Interviewer: What is the target, and where does the binder sit on it?

Designer: It is a bacterial protein containing a rubrerythrin diiron-binding domain. The site is a mostly helical surface that mixes aromatic and aliphatic side chains with charged ones. A 63-residue minibinder meets it with a long loop and two helices.

Interviewer: The target sequence is: MPPVFSETMLLNIAIGIETRGITFYDIMAKSSDSEAARTVFKYLVEMEREHLQTFRDLLGRAEEGEDRETLSEGRVAYLQTLVDSAVFTDDLITGEMATQADSDVKALELALSAEKDAILFYYEIRDDLPQRLAPAIKRILAEEKSHLQHLSDVKKRLASA

The starting binder is: QSDDFEDFPYDFFDLDERERRLLADAFRARRAARRAGNSDEAWRRYSRAVFAFLGAHRRRAQQ

Predicted structure:
């Protein structure tokens, strides 16, 4: 089997996570019934685009480097299972979920689940990435926590209405 | 690299007591696995603890 380079693999998974989030949030920013839901989804699109660009920049630098750390096959299998268990599994399914969400509360529930999946993955991989990436991962993780707060607040407001 | 989870957003995950214990067990197993390096046994214990937590949380969240 060809070696699986930890930095490149993890950054590509992170890019996928952010891309699927953008797909969902962009559709919901355009289609949610309440202004509060549309506003939080618009905000999340912009934040996730910034995260995506950050991960793409980091990936470009990693592909230029000569340091070729690898992950054990067991670690790779675990991380892949973690990703495959996420609510947003691929771009097509994610777009269909956004289109088929039948209420703003349901869309917010899916978004909360996706943010939790992202947080768990980023917490999981902090120790697998080179130390030079730690500030970026820490910042993005803090922003994901803020996303949870905003989504939760809007969901509670709409569910009470 | 942080070994503690003081910044983990426990409140936003809305965890019950069982889920909190399962998550704490998972974090403890992760610390043990890092101290053991790439030990397959420590890594497998950690993986099982994580999926025990995730299974419990996801099932309750769907109620």
């Amino acid at each position: 089997m060809p070696p699986v380079f930890s930095e490149t693999m993890l950054l590509n998974i992170a890019i996928g996570i952010e891309t699927r989030g953008i797909t969902f949030y962009d559709i919901m920013a355009k289609s949610s019934d309440s202004e509060a839901a549309r506003t939080v989804f618009k905000y999340l699109v912009e934040m996730e685009r910034e995260h995506l660009q950050t991960f793409r920049d980091l990936l470009g630098r990693a592909e230029e480097g000569e340091d070729r750390e690898t992950l054990s096959e067991g670690r790779v299998a675990y991380l892949q299972t973690l990703v495959d268990s996420a609510v947003f599994t691929d771009d097509l399914i994610t777009g269909e979920m956004a289109t088929q969400a039948d209420s703003d509360v349901k869309a917010l529930e899916l978004a909360l689940s996706a943010e939790k999946d992202a947080i768990l993955f980023y917490y999981e991989i902090r120790d697998d990435l080179p130390q030079r990436l730690a500030p970026a991962i820490k910042r993005i993780l803090a922003e994901e926590k803020s996303h949870l707060q905003h989504l939760s607040d809007v969901k509670k407001r709409l569910a009470s209405a | 690299q942080s070994d503690d989870f003081e910044d983990f957003p426990y409140d936003f995950f809305d965890l019950d007591e069982r889920e909190r214990r399962l998550l704490a067990d998972a974090f403890r197993a992760r610390r043990a696995a890092r101290r053991a390096g790439n030990s397959d046994e420590a890594w497998r214990r950690y993986s099982r603890a994580v999926f025990a937590f995730l299974g419990a949380h996801r099932r309750r969240a769907q109620q």

What kind of evidence do we have?

Designer: Every structure and binding effect here is computed, not measured. Each variant is built on the current lead, the best design so far, and compared with it. Changes are always in the binder.

Interviewer: Q1 is a loop residue with no steady target contact, while F51, in helix 2, rests against target Y78, T81 and L82. Predict the effect of Q1T with F51W on complex formation.

Designer: It is predicted to be disfavoured, so the starting design stays. No reliable bound arrangement emerges. Tryptophan may be too bulky for the space phenylalanine fills, though the two changes cannot be separated.

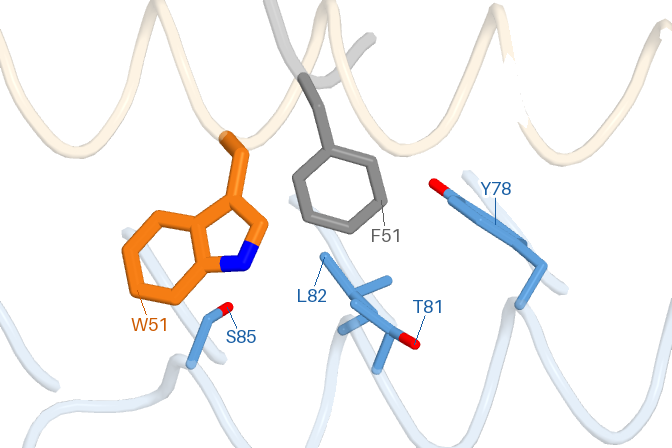
F51W beside target Y78, T81, L82 and S85, with the old side chain gray, the new one orange and target residues blue. Each close-up shows one of several predicted models, with close polar atoms joined by dashes; the text goes by what most predictions agree on, which may be fewer bonds.

Interviewer: H57, in helix 2, hydrogen-bonds to target K116. Does H57Y do anything to binding?

Designer: Yes, it is predicted to weaken it, and the binder has no dependable placement. Histidine can accept a hydrogen bond at a ring nitrogen, and the longer tyrosine probably cannot reproduce that geometry.

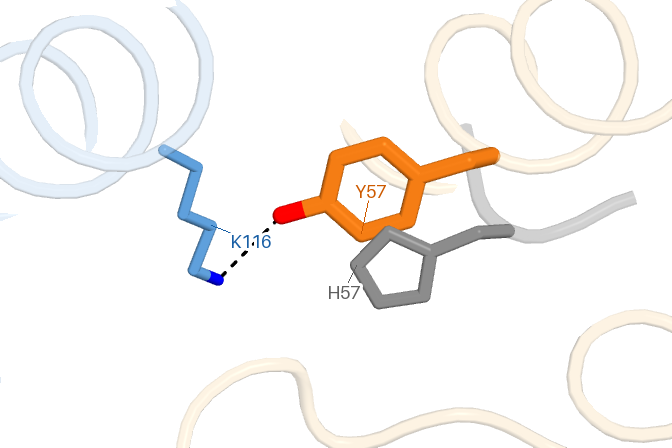
H57Y beside target K116.

Interviewer: D4, in the loop, only grazes target R126. Does binding get worse or better with D4P?

Designer: Most likely neither, according to the prediction, so D4 stays. Proline just brushes target Y123 and R126. This position seems too peripheral for a lost charge or a stiffer backbone to matter much.

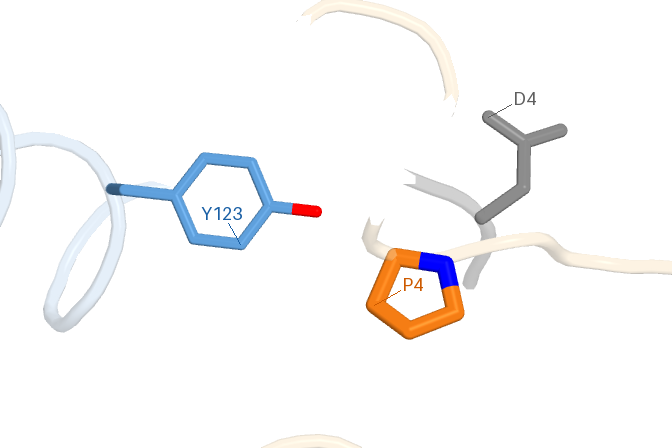
D4P near target Y123.

Interviewer: Neither A29 in helix 1 nor D40 in helix 2 keeps in contact with the target. Verdict on A29L with D40N?

Designer: Beneficial, as computed, and both enter the current lead. N40 hydrogen-bonds to the backbone of target G74, and binder D7 now rests against target Y123. Asparagine can donate a hydrogen bond where aspartate cannot, which may help. L29 makes no steady contact, but it could act through the fold, so the credit is unresolved.

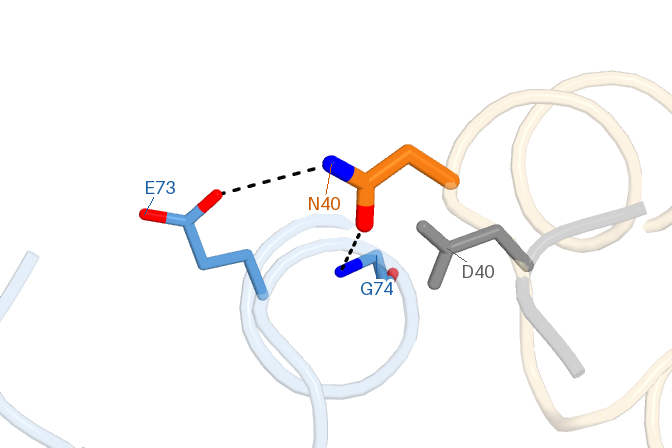
D40N beside target E73 and G74.

Interviewer: Loop residue F5 lies against target Y123. R58, in helix 2, hydrogen-bonds to the backbone of target S85 and forms a salt bridge with target D117. If F5N and R58L were made, would binding suffer?

Designer: Yes, predicted binding would suffer badly, with no credible complex. The pair removes an aromatic contact and a charged anchor at once, and either loss could be responsible.

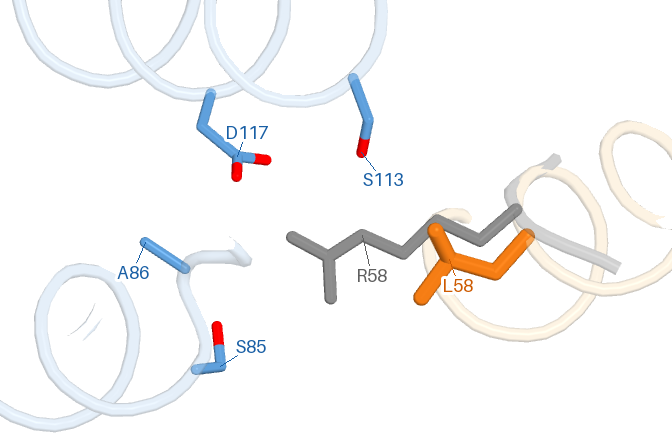
R58L with target S85, A86, S113 and D117, the variant overlaid on the earlier design's pose.

Interviewer: Loop residue D7 touches target Y123, makes a backbone hydrogen bond with it, and pairs with the charge of target R126. W43, in helix 2, covers target G74 and R75. What do you predict for D7M with W43Y?

Designer: Complex formation is expected to be disfavoured. The binder sits differently, and neither new residue holds a steady contact. Losing the salt bridge or the broad tryptophan ring may undo the earlier placement.

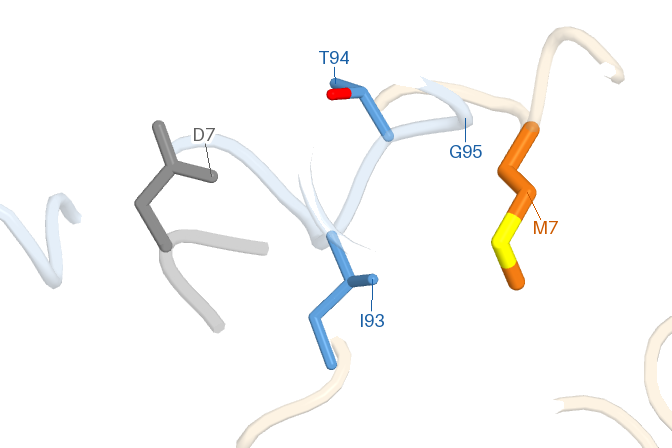
D7M with target I93, T94 and G95, the old binder overlaid on the new pose.

Interviewer: R30, in helix 1, forms a salt bridge with target E124 and hydrogen-bonds to its backbone, but lies near the like charge of target R75. Does R30Y affect binding at all?

Designer: Yes, it greatly weakens modelled binding, leaving no convincing placement. Pairing with the target's acidic surface apparently outweighs any repulsion, and neutral tyrosine cannot form a salt bridge.

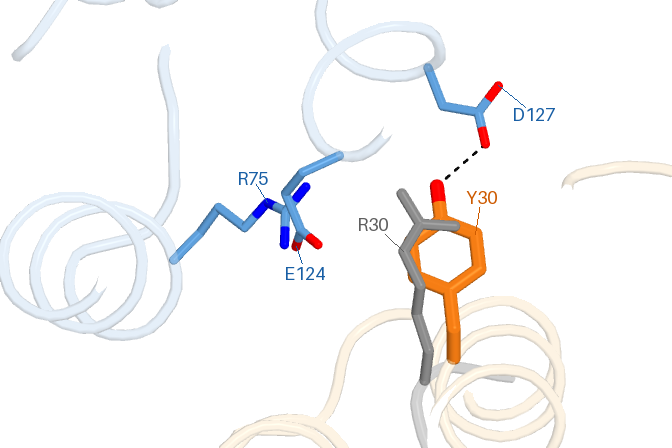
R30Y among target R75, E124 and D127.

Interviewer: Binder W43 still lies over target G74 and R75. Is binding worse or better with W43M?

Designer: Better, the prediction says, and this becomes the current lead. M43 keeps those contacts and also reaches target Y78, while binder F13 gains contact with target L120. A flexible, nonpolar chain probably follows this surface more closely than a rigid ring.

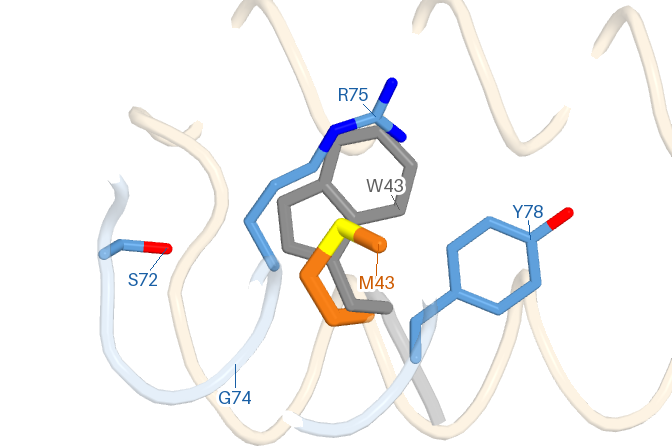
W43M beside target S72, G74, R75 and Y78.

Interviewer: That methionine now touches target G74, R75 and Y78. Your verdict on M43Q?

Designer: Detrimental, by prediction, so M43 stays. Glutamine still meets target G74 and R75 but loses Y78, and binder F13 slips off target L120. The two side chains are similar in length, which suggests that the polar amide suits the aromatic neighbour less well.

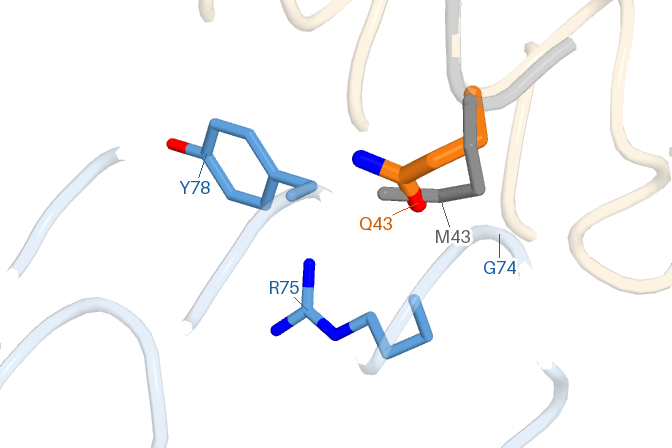
M43Q beside target G74, R75 and Y78.

Interviewer: Loop residue F12 leans on target K145 and L148, while A56, in helix 2, has no lasting contact. Would binding suffer with F12S and A56V?

Designer: No, it is predicted to improve, and both join the current lead. S12 touches only target L148, V56 makes no steady contact, and binder F13 loses target L120. The contacts do not explain the gain, and neither change can be credited alone.

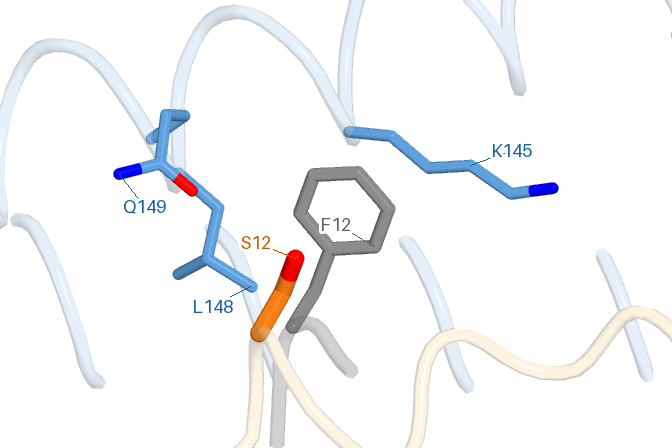
F12S near target K145, L148 and Q149.

Interviewer: S47, in helix 2, sits against target Y78. Predict what S47D does to complex formation.

Designer: It is predicted to be strongly disfavoured. The binder adopts another placement, in which D47 forms a salt bridge with target K116. Burying a charge against the tyrosine is probably costly, and a new salt bridge need not mean a better complex.

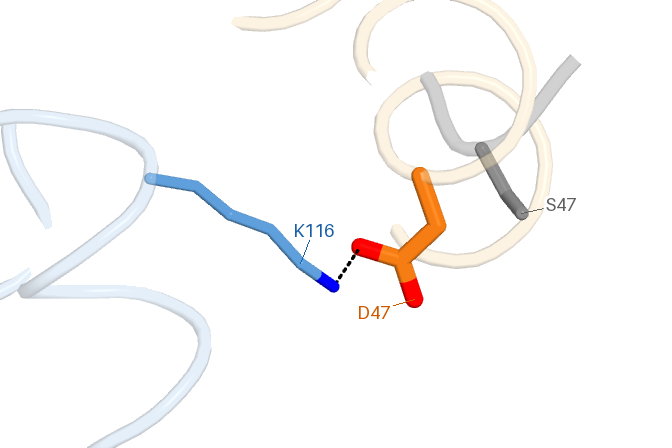
S47D with target K116, the old binder overlaid on the new pose.

Interviewer: R44, also in helix 2, has no steady partner on the target. Does R44E do anything to binding?

Designer: Not really, it is computed to be neutral and is not kept. E44 has no partner either, which may be why reversing the charge is tolerated. A backbone hydrogen bond between binder D7 and target K145 disappears without evident cost.

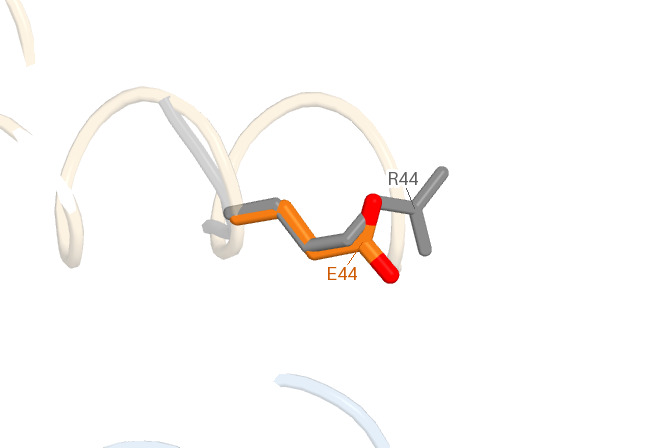
R44E, with no target residue close enough to draw.

Interviewer: Y46, in helix 2, nestles against target Y78 and E124 and hydrogen-bonds to the latter. Worse or better with Y46I?

Designer: Far worse, in the prediction, and no reliable complex appears. Isoleucine is hydrophobic but offers neither the flat ring nor the hydroxyl, so it probably gives up packing and hydrogen bonding together.

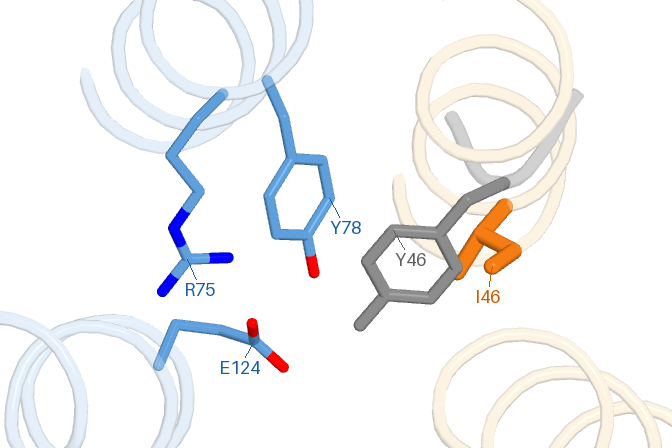
Y46I among target R75, Y78 and E124.

Interviewer: Back to binder S47 and its contact with target Y78. Verdict on S47I?

Designer: Strongly detrimental, as modelled. I47 still touches target Y78, but binder M43 no longer does, and binder N38 loses its hold on target S72 and R75. The branched side chain may act as a wedge, lifting nearby residues off the target.

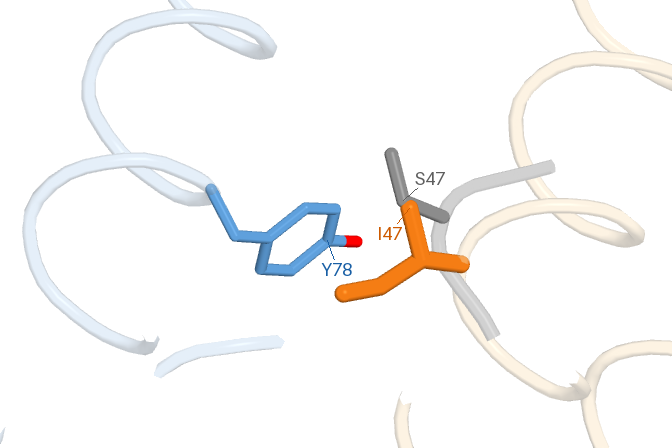
S47I beside target Y78.

Interviewer: Loop residue S12 touches target L148. If S12E were made, would binding suffer?

Designer: No, it is expected to improve, making this the current lead. E12 lies along target K145 and L148, and binder F13 regains target L120, although binder D7 loses its backbone hydrogen bond to target K145. The longer chain probably packs better. Its negative charge may also suit the lysine, though no salt bridge is modelled.

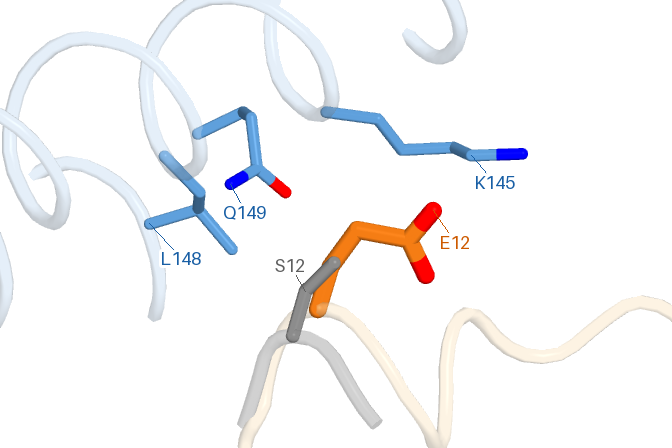
S12E near target K145, L148 and Q149.

Interviewer: A32, in helix 1, makes no lasting target contact. Does A32V have any effect on binding?

Designer: Not really, it is predicted to be neutral, so A32 stays. Valine does not engage the target either. Backbone hydrogen bonds appear from binder D4 to target R126 and from binder F5 to target Y123, but D4 also nears the like charge of target D127. These effects may cancel.

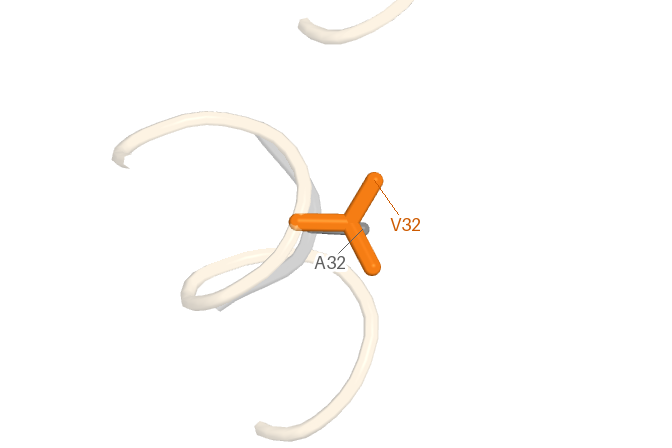
A32V, with no target residue near enough to show.

Interviewer: Binder R30 now forms a salt bridge with target D127, still near target R75, and binder F51 contacts target T81, L82 and S85. Predict the outcome of R30I with F51Y.

Designer: Complex formation is predicted to be heavily disfavoured, with no trustworthy placement. Losing the arginine's charge may be enough, as R30Y suggests. The added hydroxyl at position 51 could also fit poorly, but this pair cannot show that.

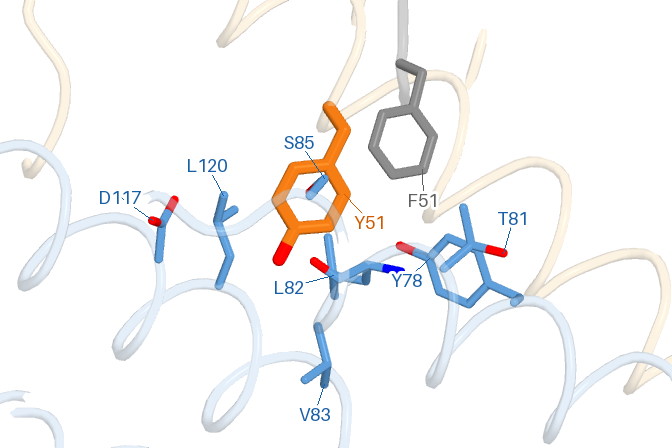
F51Y with target Y78, T81, L82, V83, S85, D117 and L120, the variant overlaid on the earlier design's pose.

Interviewer: Binder Q1 has no steady contact, and binder S47 still meets target Y78. Does binding get worse or better with Q1Y and S47L?

Designer: Much worse, as computed. Y1 stays unengaged, while L47 touches target Y78 and T81. Binder D4 and D7 gain contacts with target R126 and Y123 respectively, but binder R58 loses a hydrogen bond to target S85. Crowding at position 47 would fit the other changes there, although leucine is not tested alone.

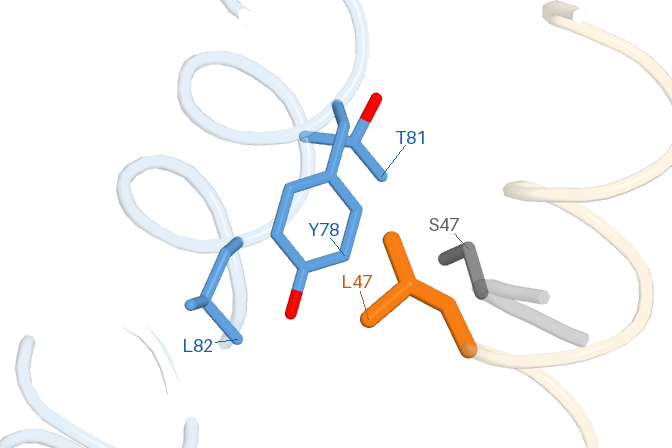
S47L beside target Y78, T81 and L82.

Interviewer: In the binder's loop, F8 rests on target L120 and Y123, and E12 on target K145 and L148. Verdict on F8Y with E12L?

Designer: Detrimental, by prediction. Y8 leaves its patch and only skims target K145, while L12 touches target K145, L148 and Q149. Binder H57 stops packing against target K116, and binder R30 is no longer close to target R75. The new hydroxyl may disrupt a nonpolar fit, but losing the glutamate could matter too.

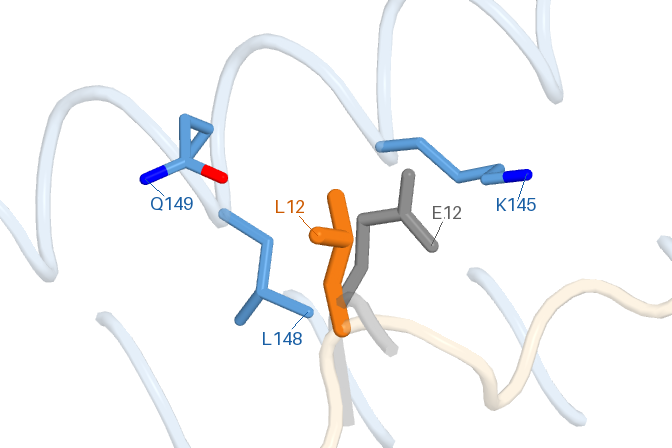
E12L near target K145, L148 and Q149.

Interviewer: Which design is best overall?

Designer: The one reached with S12E. Relative to the start it carries F12E, A29L, D40N, W43M and A56V. It is predicted to bind far better, with a confidently modelled interface.

Its sequence is: QSDDFEDFPYDEFDLDERERRLLADAFRLRRAARRAGNSNEAMRRYSRAVFAFLGVHRRRAQQ

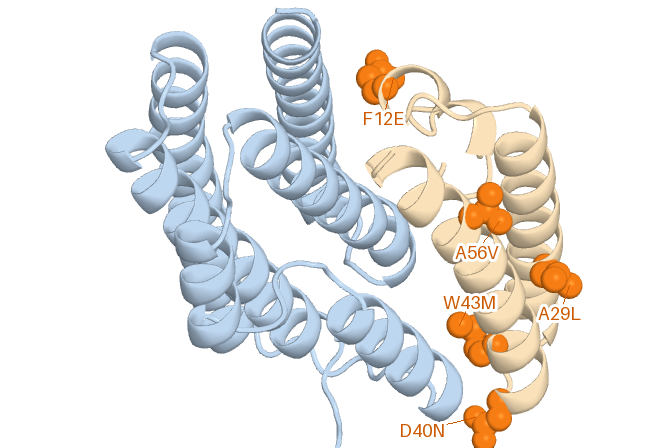
The whole final complex, with the target pale blue, the binder pale orange and side chains that differ from the start as orange spheres.

Interviewer: So what does this target want from a binder?

Designer: The predictions favour a close fit around target Y78. In the binder, that means flexible, nonpolar methionine at 43, tyrosine at 46 with its hydrogen bond to target E124, and small serine at 47. Binder V50 and F51 extend that patch, while F5, F8, F13, F27 and L54 cover the surface around target L120 and Y123. The case for these rests on modelled contacts and, for some, paired changes.

Polar partners are favoured around that packing: binder R30 and R34 for target D127, H57 for target K116, R58 for target S85 and D117, and E12 beside target K145. Binder N40 may add a useful hydrogen bond to target G74.

The predictions argue against bulk or negative charge at binder position 47, glutamine at 43, tyrosine at 57, and removing the ring at 46 or the arginine at 30. More tentatively, they favour keeping the arginine at 58 and leaving the phenylalanines at 8 and 51 without added bulk or polarity.